# Side-chain chemistry of a minibinder against a Gfo/Idh/MocA family oxidoreductase

The site on this Planctomycetota Gfo/Idh/MocA family oxidoreductase mixes nonpolar helix surfaces with charged side chains and loops. A binder has to cover the greasy patches while leaving polar groups either a partner or access to water. The starting minibinder has 86 residues.

Target: MGRTIRLFFSLMIRAGILGFGFMGRTHLAAYRDAAEAGLPVRITRVCDPSFAQTNAQAQPQAAGGNLPSAGATGLAGVSTMTDPEAMINDPDLDVLSICTYTDTHVDYAIKALRAGKHVLVEKPLALKASRVEELAQAAAGSSRLCMPAMCMRFWPGWDWLQLAIVTRAYGEVRSAVFQRVGAGPSWASDFYRDPARSGGALVDLHIHDVDFITWCFGTPTSVASTGSVDHVTTAYRFASGPRHVTAEGGWSVQATAGFRMRYCVCFDKATADFDISRPAPLLLHEAGGTTPVKLGKGSGYTGEIAHFIGAIASGRGPLRATLSEAVVVARILEAEQESLRRAAPITIPAKA

Starting binder: MRELILRVYERLIDKMEKNHPEEAAQAREIKEILEYFLEENPNFNLAGVDLDRLDEEVDEMDDRAVFALADRIEYKVFMYFFFYNK

Predicted structure:
């Protein structure tokens, strides 16, 4: 007899997606994967202004993001809407994914929490750390969960790396180098080309590695950045931790060169070598030779939604990604912007 | 692996007992469920973690390592049950 740990899974969780561009379609596929896997979730509503046009579902999907996003993106079994306030206040929804443009994330997330919804909010949460702080305060006063959609914390090979680091499976880290570069997004180009709206590659792309670095090593004591908001390299210093940590993020690569998502992490006893372009993305180099690491199937998008639905169904924390961590990440990004302006390292104050 | 998993939860319970008694009670419930799950699923493993290579025992790990292990255990058990046990 296989007993289930479904003590709190008797109720169906009804999900809605606010914003139906590339990320909204990615979330739709992830919700369907979770439901097909037997999680107590059903995607029922999608909201986007484009649904005012009757042929929106028949239009070819725009070229995807930097990484492949498989799964069903058709709208069978899903009601469409155009009014965000109607979705936020819909009594037949329990959880919302907020996949709209950055400048709407905090206000929609706060409204959704006040309307009694659990919230999964896409990165970047805001361009300013003070706005992320507002959301964190609203979530702390709510009985509902709010999670930043930090998909790299769930990504095959990246979730592996963080566990290897914090458990010291291969000893201490001596060096960690991250690279995330490609062409700027071809979808919604008016938004992404405008750094006043998107924050450039620094805020919109490089955030993934800043979040991941803080998840692995904690808050840096200083950052030193070179380049621009559209292509940056930052060196990170820690009070206790590896002495060599860098991340490069940028949109300056020609589209024909493809997207590069890489890390090279040198432990005392091994080197973990990730390149998304390889058939086996993660190689582990040890004194005895190199082996490909067997990775789980799926994407970080499926993983983050499955995790969040599991937390809602069980009523348990902690979440793998938190708003207090997202506040720290937003402050680090502000320090990187200041480092670029001053051409100097910027100290990050210790937190209580 | 069974011993590692159960010791991770013993460590979590001990950490939470004094200042977070409701969370400690939840961790005890989870530990009981995990004991039953591991007896019923002897082929379960934490794929992607080489447990034989841990440099220190669970009792000596810092809190970040213990929380990271617990998070992965709960996630892997959840995904094993829903993806691979149907």

All structures and binding effects here are computed, not measured, and may be mistaken. Each mutant is compared with the parent, the best design so far, and mutations always refer to the binder.

## 1. E74Q/Y75R

By the model, E74Q/Y75R is about as likely to bind as the parent. In binder helix 4, Q74 loses a faint contact with target R316, while R75 rests against target H307, which tyrosine only grazed. The pose shifts, trading binder R53's salt bridge to target E286 for one between binder E29 and target R316. Gains and losses may cancel.

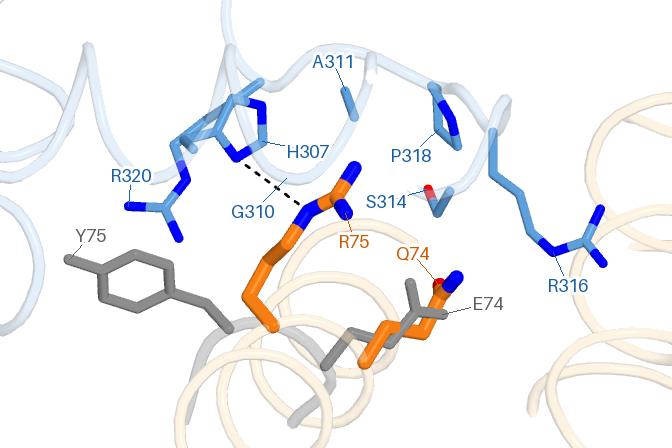
E74Q/Y75R near target H307, R316 and R320, with old side chains gray, new ones orange and target residues blue. The close-ups each come from a single predicted structure, whose polar contacts are dashed; the text goes by what most predictions agree on, which may be fewer bonds.

## 2. D71W/F82W

D71W/F82W is far less likely to bind, by the model. In the parent's helix 4, D71 pairs with target R320 and F82 lies against target F9, G38 and L39. The mutant cannot be placed reliably. Lost charge pairing or crowding could be responsible, but the mutations' effects cannot be separated.

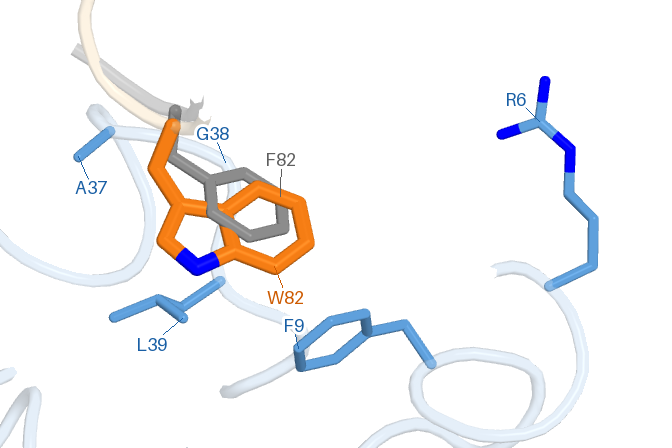
F82W beside target F9, A37, G38 and L39.

## 3. R53M

R53M leaves the modelled likelihood of binding essentially unchanged. In binder helix 3, arginine leans on target Y170 and forms a salt bridge with target E286. Methionine meets target A169 instead, a nonpolar contact that may compensate.

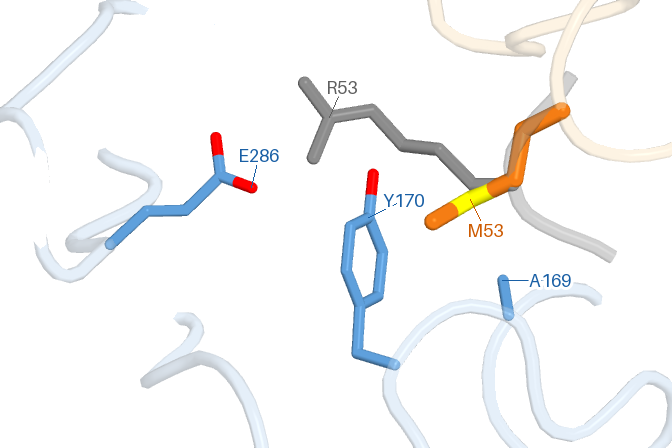
R53M with target A169, Y170 and E286.

## 4. R64T

The model finds R64T neither more nor less likely to bind. This helix 4 arginine donates hydrogen bonds to the backbone of target W215 and C216, whereas the shorter threonine sits against target V166. Those bonds appear dispensable here.

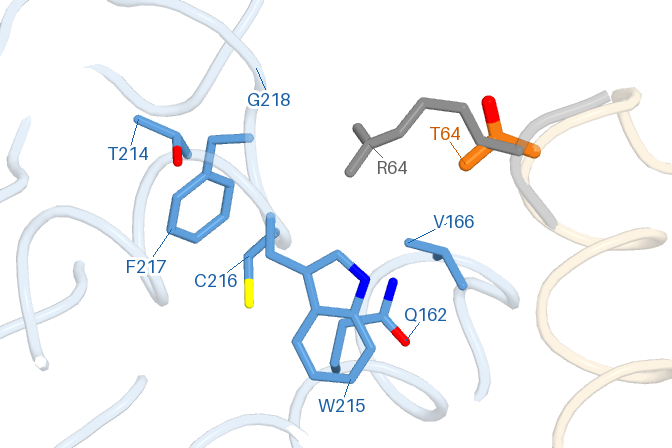
R64T near target V166, W215 and C216.

## 5. F78D

With F78D, predicted binding is about as likely as before. The helix 4 ring covers target L39 and G310, while aspartate only skims target R3, T4 and I5. As the pose shifts, binder M61 reaches target T167 and binder I30 leaves target R316. Rearrangement may offset the missing ring.

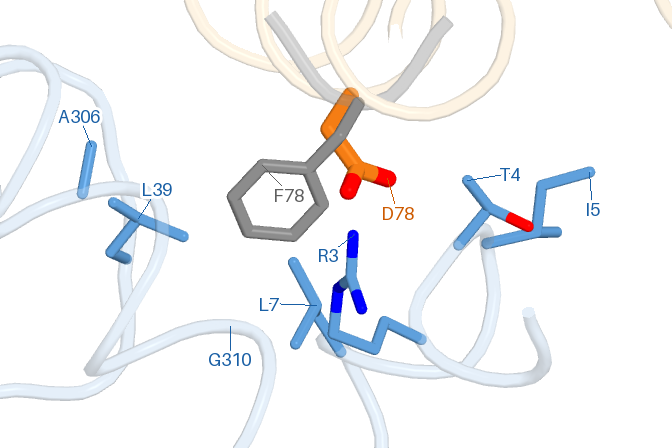
F78D amid target R3, T4, I5, L39 and G310.

## 6. I33H/R53E

I33H/R53E makes little difference to the computed chance of binding. In binder helix 2, position 33 exchanges a glancing contact with target L7 for packing against target G2. Binder E53 has no lasting partner, so even reversing the charge that paired with target E286 seems tolerable in this mutant.

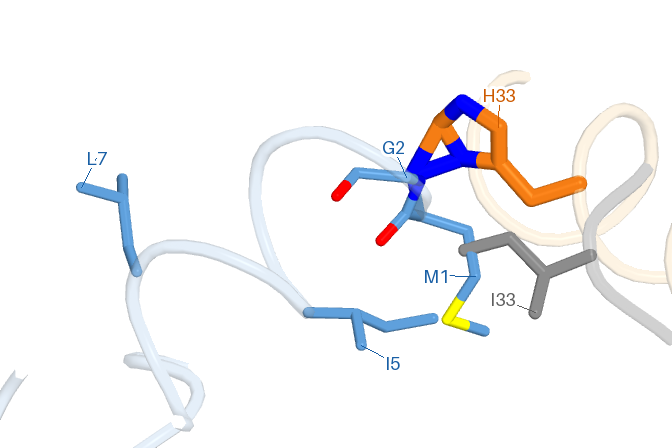
I33H beside target G2, I5 and L7.

## 7. E40N

E40N is about as likely to bind as the parent, by the model. Neither side chain at this helix 2 position engages the target consistently, which probably explains why removing the charge matters little.

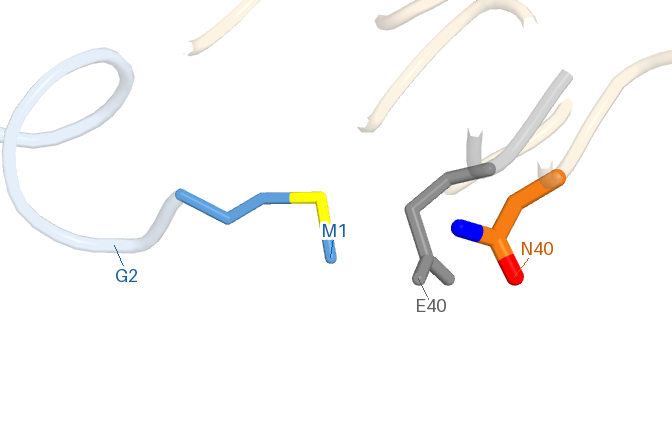
E40N with target M1 and G2.

## 8. D62N/F78A

For D62N/F78A, the predicted likelihood of binding holds level. Neutralizing binder loop residue D62 removes its salt bridge to target R168, and alanine at 78 no longer reaches target L39 or G310. Together with F78D, this suggests that the ring contributes little.

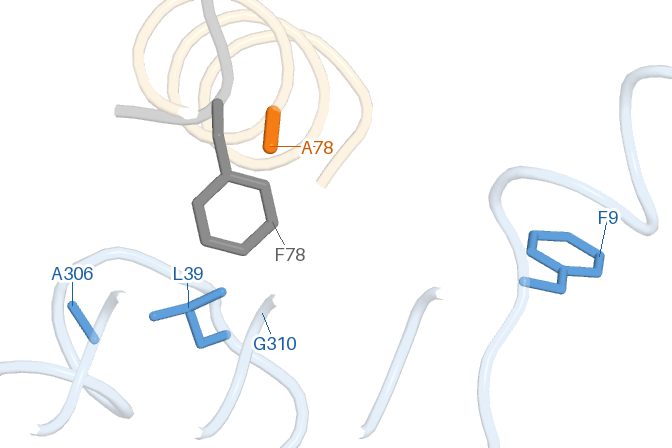
F78A near target L39, A306 and G310.

## 9. R53W/F81Q

The model rates R53W/F81Q about equally likely to bind, so the starting design remains the parent. Binder W53 gives up the salt bridge to target E286 and spreads over target T167, R168 and A169, while binder M61 gains target T167. The added packing may balance that loss. In helix 4, Q81 merely brushes target I5, where F81 had no regular contact.

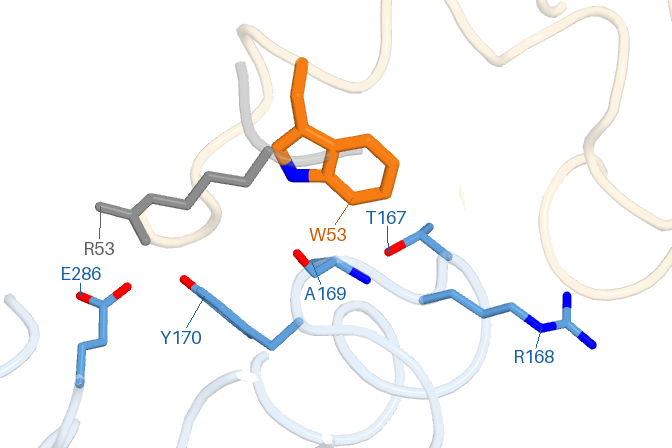
R53W alongside target T167, R168, A169, Y170 and E286.

## 10. E57L/F81Y

E57L/F81Y is far more likely to bind, by the model, and becomes the parent. Neither original residue had a stable target partner. Now L57 in binder helix 3 nestles against target A169, and Y81 in helix 4 meets target F8. Leucine suits alanine's methyl group, and tyrosine offers an aromatic face to phenylalanine.

The pose also moves. Binder G48 gains a backbone-to-backbone hydrogen bond with target K294, and binder R53 and M61 settle against target A169 and T167, respectively. Binder L69 leaves target T167, and binder F78 leaves target L39. Better nonpolar coverage is a plausible cause, though neither mutation can be credited alone.

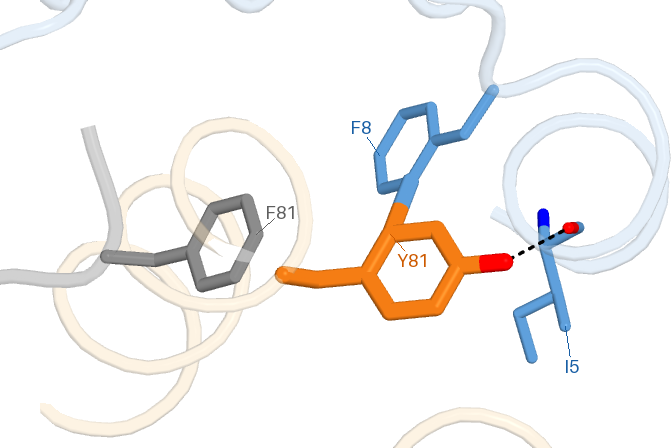
F81Y near target I5 and F8, with the old binder superposed on the new pose.

## 11. R53F

R53F makes modelled binding far less likely. Phenylalanine keeps contact with target A169 and Y170 but cannot reproduce arginine's salt bridge to target E286 or its hydrogen bond to the A169 backbone. Binder L54 also loses target A169, although binder F82 gains target G38.

Methionine, glutamate and tryptophan were tolerated here in mutants of the starting design. The shifted pose may depend more on arginine's polar contacts, although a penalty specific to phenylalanine cannot be excluded.

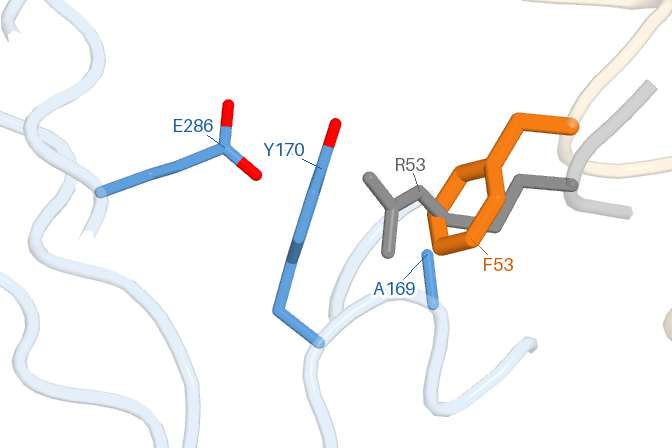
R53F with target A169, Y170 and E286.

## 12. D62Y/A65L

By the model, D62Y/A65L is much less likely to bind. In the parent, D62 only grazes target R168, and the small A65 of helix 4 fits against target T167. Leucine may crowd that fit, but no dependable pose emerges, and tyrosine could also be responsible.

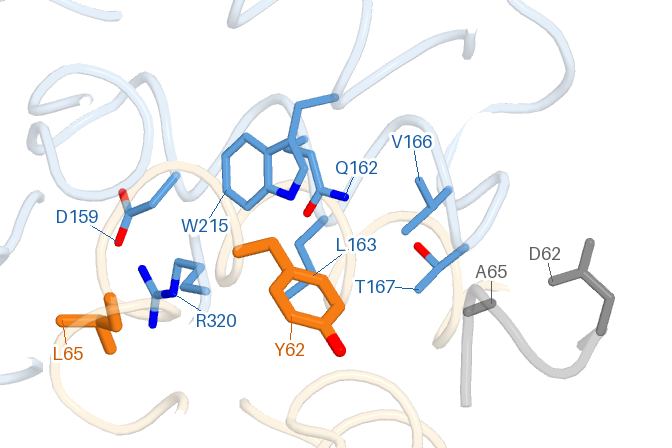
D62Y/A65L overlaid on the parent's pose, near target L163, V166 and T167.

## 13. R64K

R64K barely alters the predicted chance of binding and is not kept. Lysine preserves contact with target V166 but drops the hydrogen bonds to the backbone of target W215 and C216. As with threonine, touching V166 may suffice.

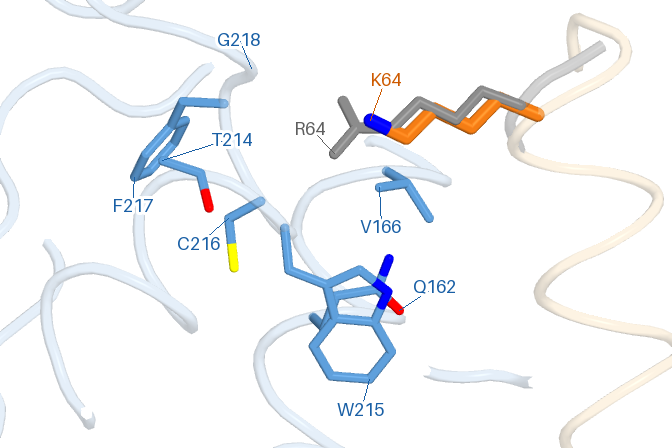
R64K beside target V166, W215 and C216.

## 14. K76H

The model makes K76H more likely to bind, and it joins E57L/F81Y in the parent. Lysine at this helix 4 position had no persistent contact, whereas histidine hydrogen-bonds to target D159. Its shorter, less flexible side chain may present a donor to the carboxylate more reliably. Binder E29 also gains a salt bridge with target R316, and binder Y75 and F82 pick up target G303 and F9, respectively, so the benefit may be distributed.

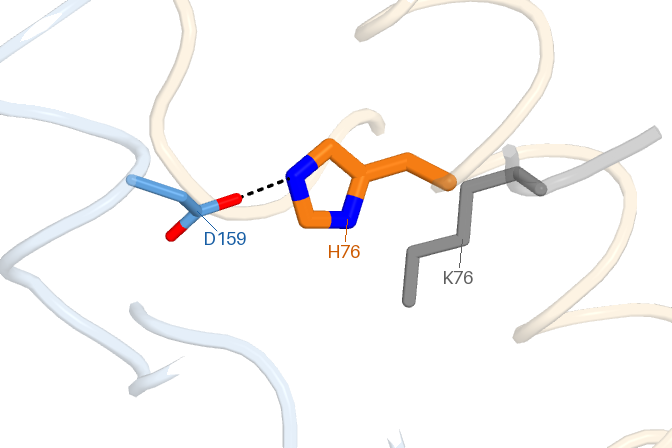
K76H and target D159, with the old binder superposed on the new pose.

## 15. A68G/Y75L

A68G/Y75L is far less likely to bind in the model. Binder Y75 lies against target F154, G303 and R320, which leucine only skims. Position 68 touches the target lightly either way, but glycine could loosen helix 4. The pose shifts, separating binder E29, L57 and R64 from target R316, A169 and V166, respectively. Either mutation may contribute, and Y75R was tolerated in mutant 1, when the tyrosine was less engaged.

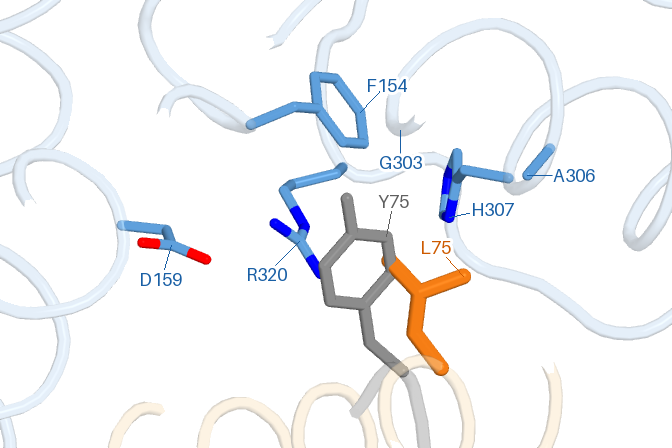
Y75L among target F154, G303, A306, H307 and R320.

## 16. F37Y

With F37Y, binding is less likely, by the model, and the parent stays. Phenylalanine in binder helix 2 contacts target F9, while tyrosine finds no stable partner, perhaps because its hydroxyl is costly to bury. In the shifted pose, binder M79 gains target A37 and L39, and binder F82 gains target P40, but binder Y75 loses target F154, G303 and R320.

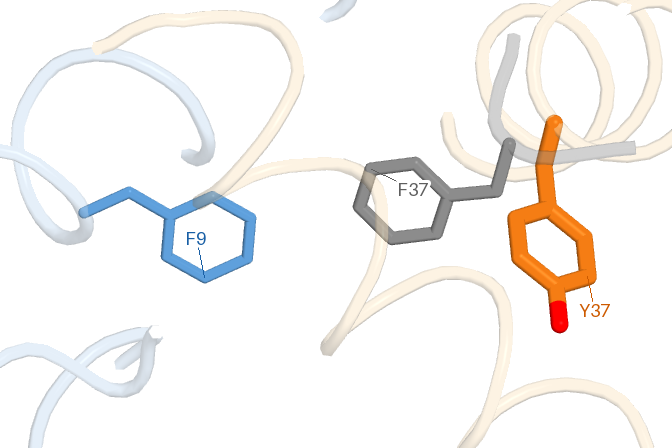
F37Y next to target F9.

## The best design and what the target asks for

The best design carries E57L/K76H/F81Y and is predicted to be far more likely to bind than the start.

Final binder: MRELILRVYERLIDKMEKNHPEEAAQAREIKEILEYFLEENPNFNLAGVDLDRLDELVDEMDDRAVFALADRIEYHVFMYYFFYNK

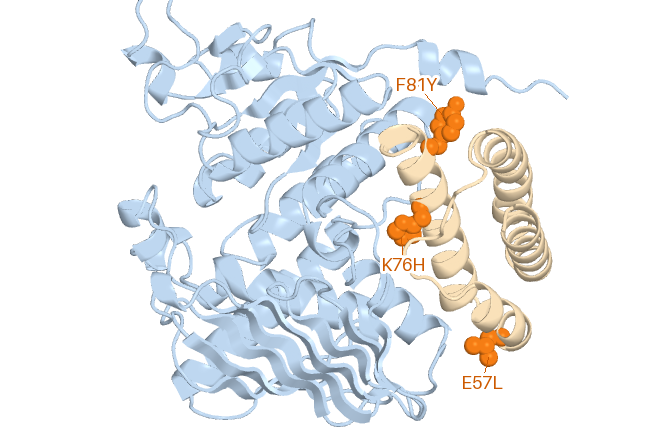
The final complex, with the target pale blue, the binder pale orange and the E57L/K76H/F81Y side chains as orange spheres.

The predictions favor nonpolar coverage of target L163, T167 and A169, supplied by binder V49, L54, L57, M61, A65 and L69. They also favor aromatic side chains: binder F37 and F82 against target F9, binder F83 around target A37, and binder Y75 by target F154 and G303. Binder Y81 is supported only jointly with L57, and its contact with target F8 is not a steady feature of the final model.

Around this packing, the favored polar side chains are histidine at binder 76 for target D159 and, in this pose, arginine at binder 53 for target E286. Binder E29 and D71 pair with target R316 and R320, binder R72 hydrogen-bonds to target D159 and Q162, and the backbone of binder G48 bonds to target W160 and K294, though none is tested alone.

Binder positions 40, 64 and 78 tolerate the changes tried. The predictions argue against a hydroxyl on binder F37, against phenylalanine at 53 once E57L/F81Y is present, and against the pairs D71W/F82W and D62Y/A65L, which add bulk, and A68G/Y75L, which removes it.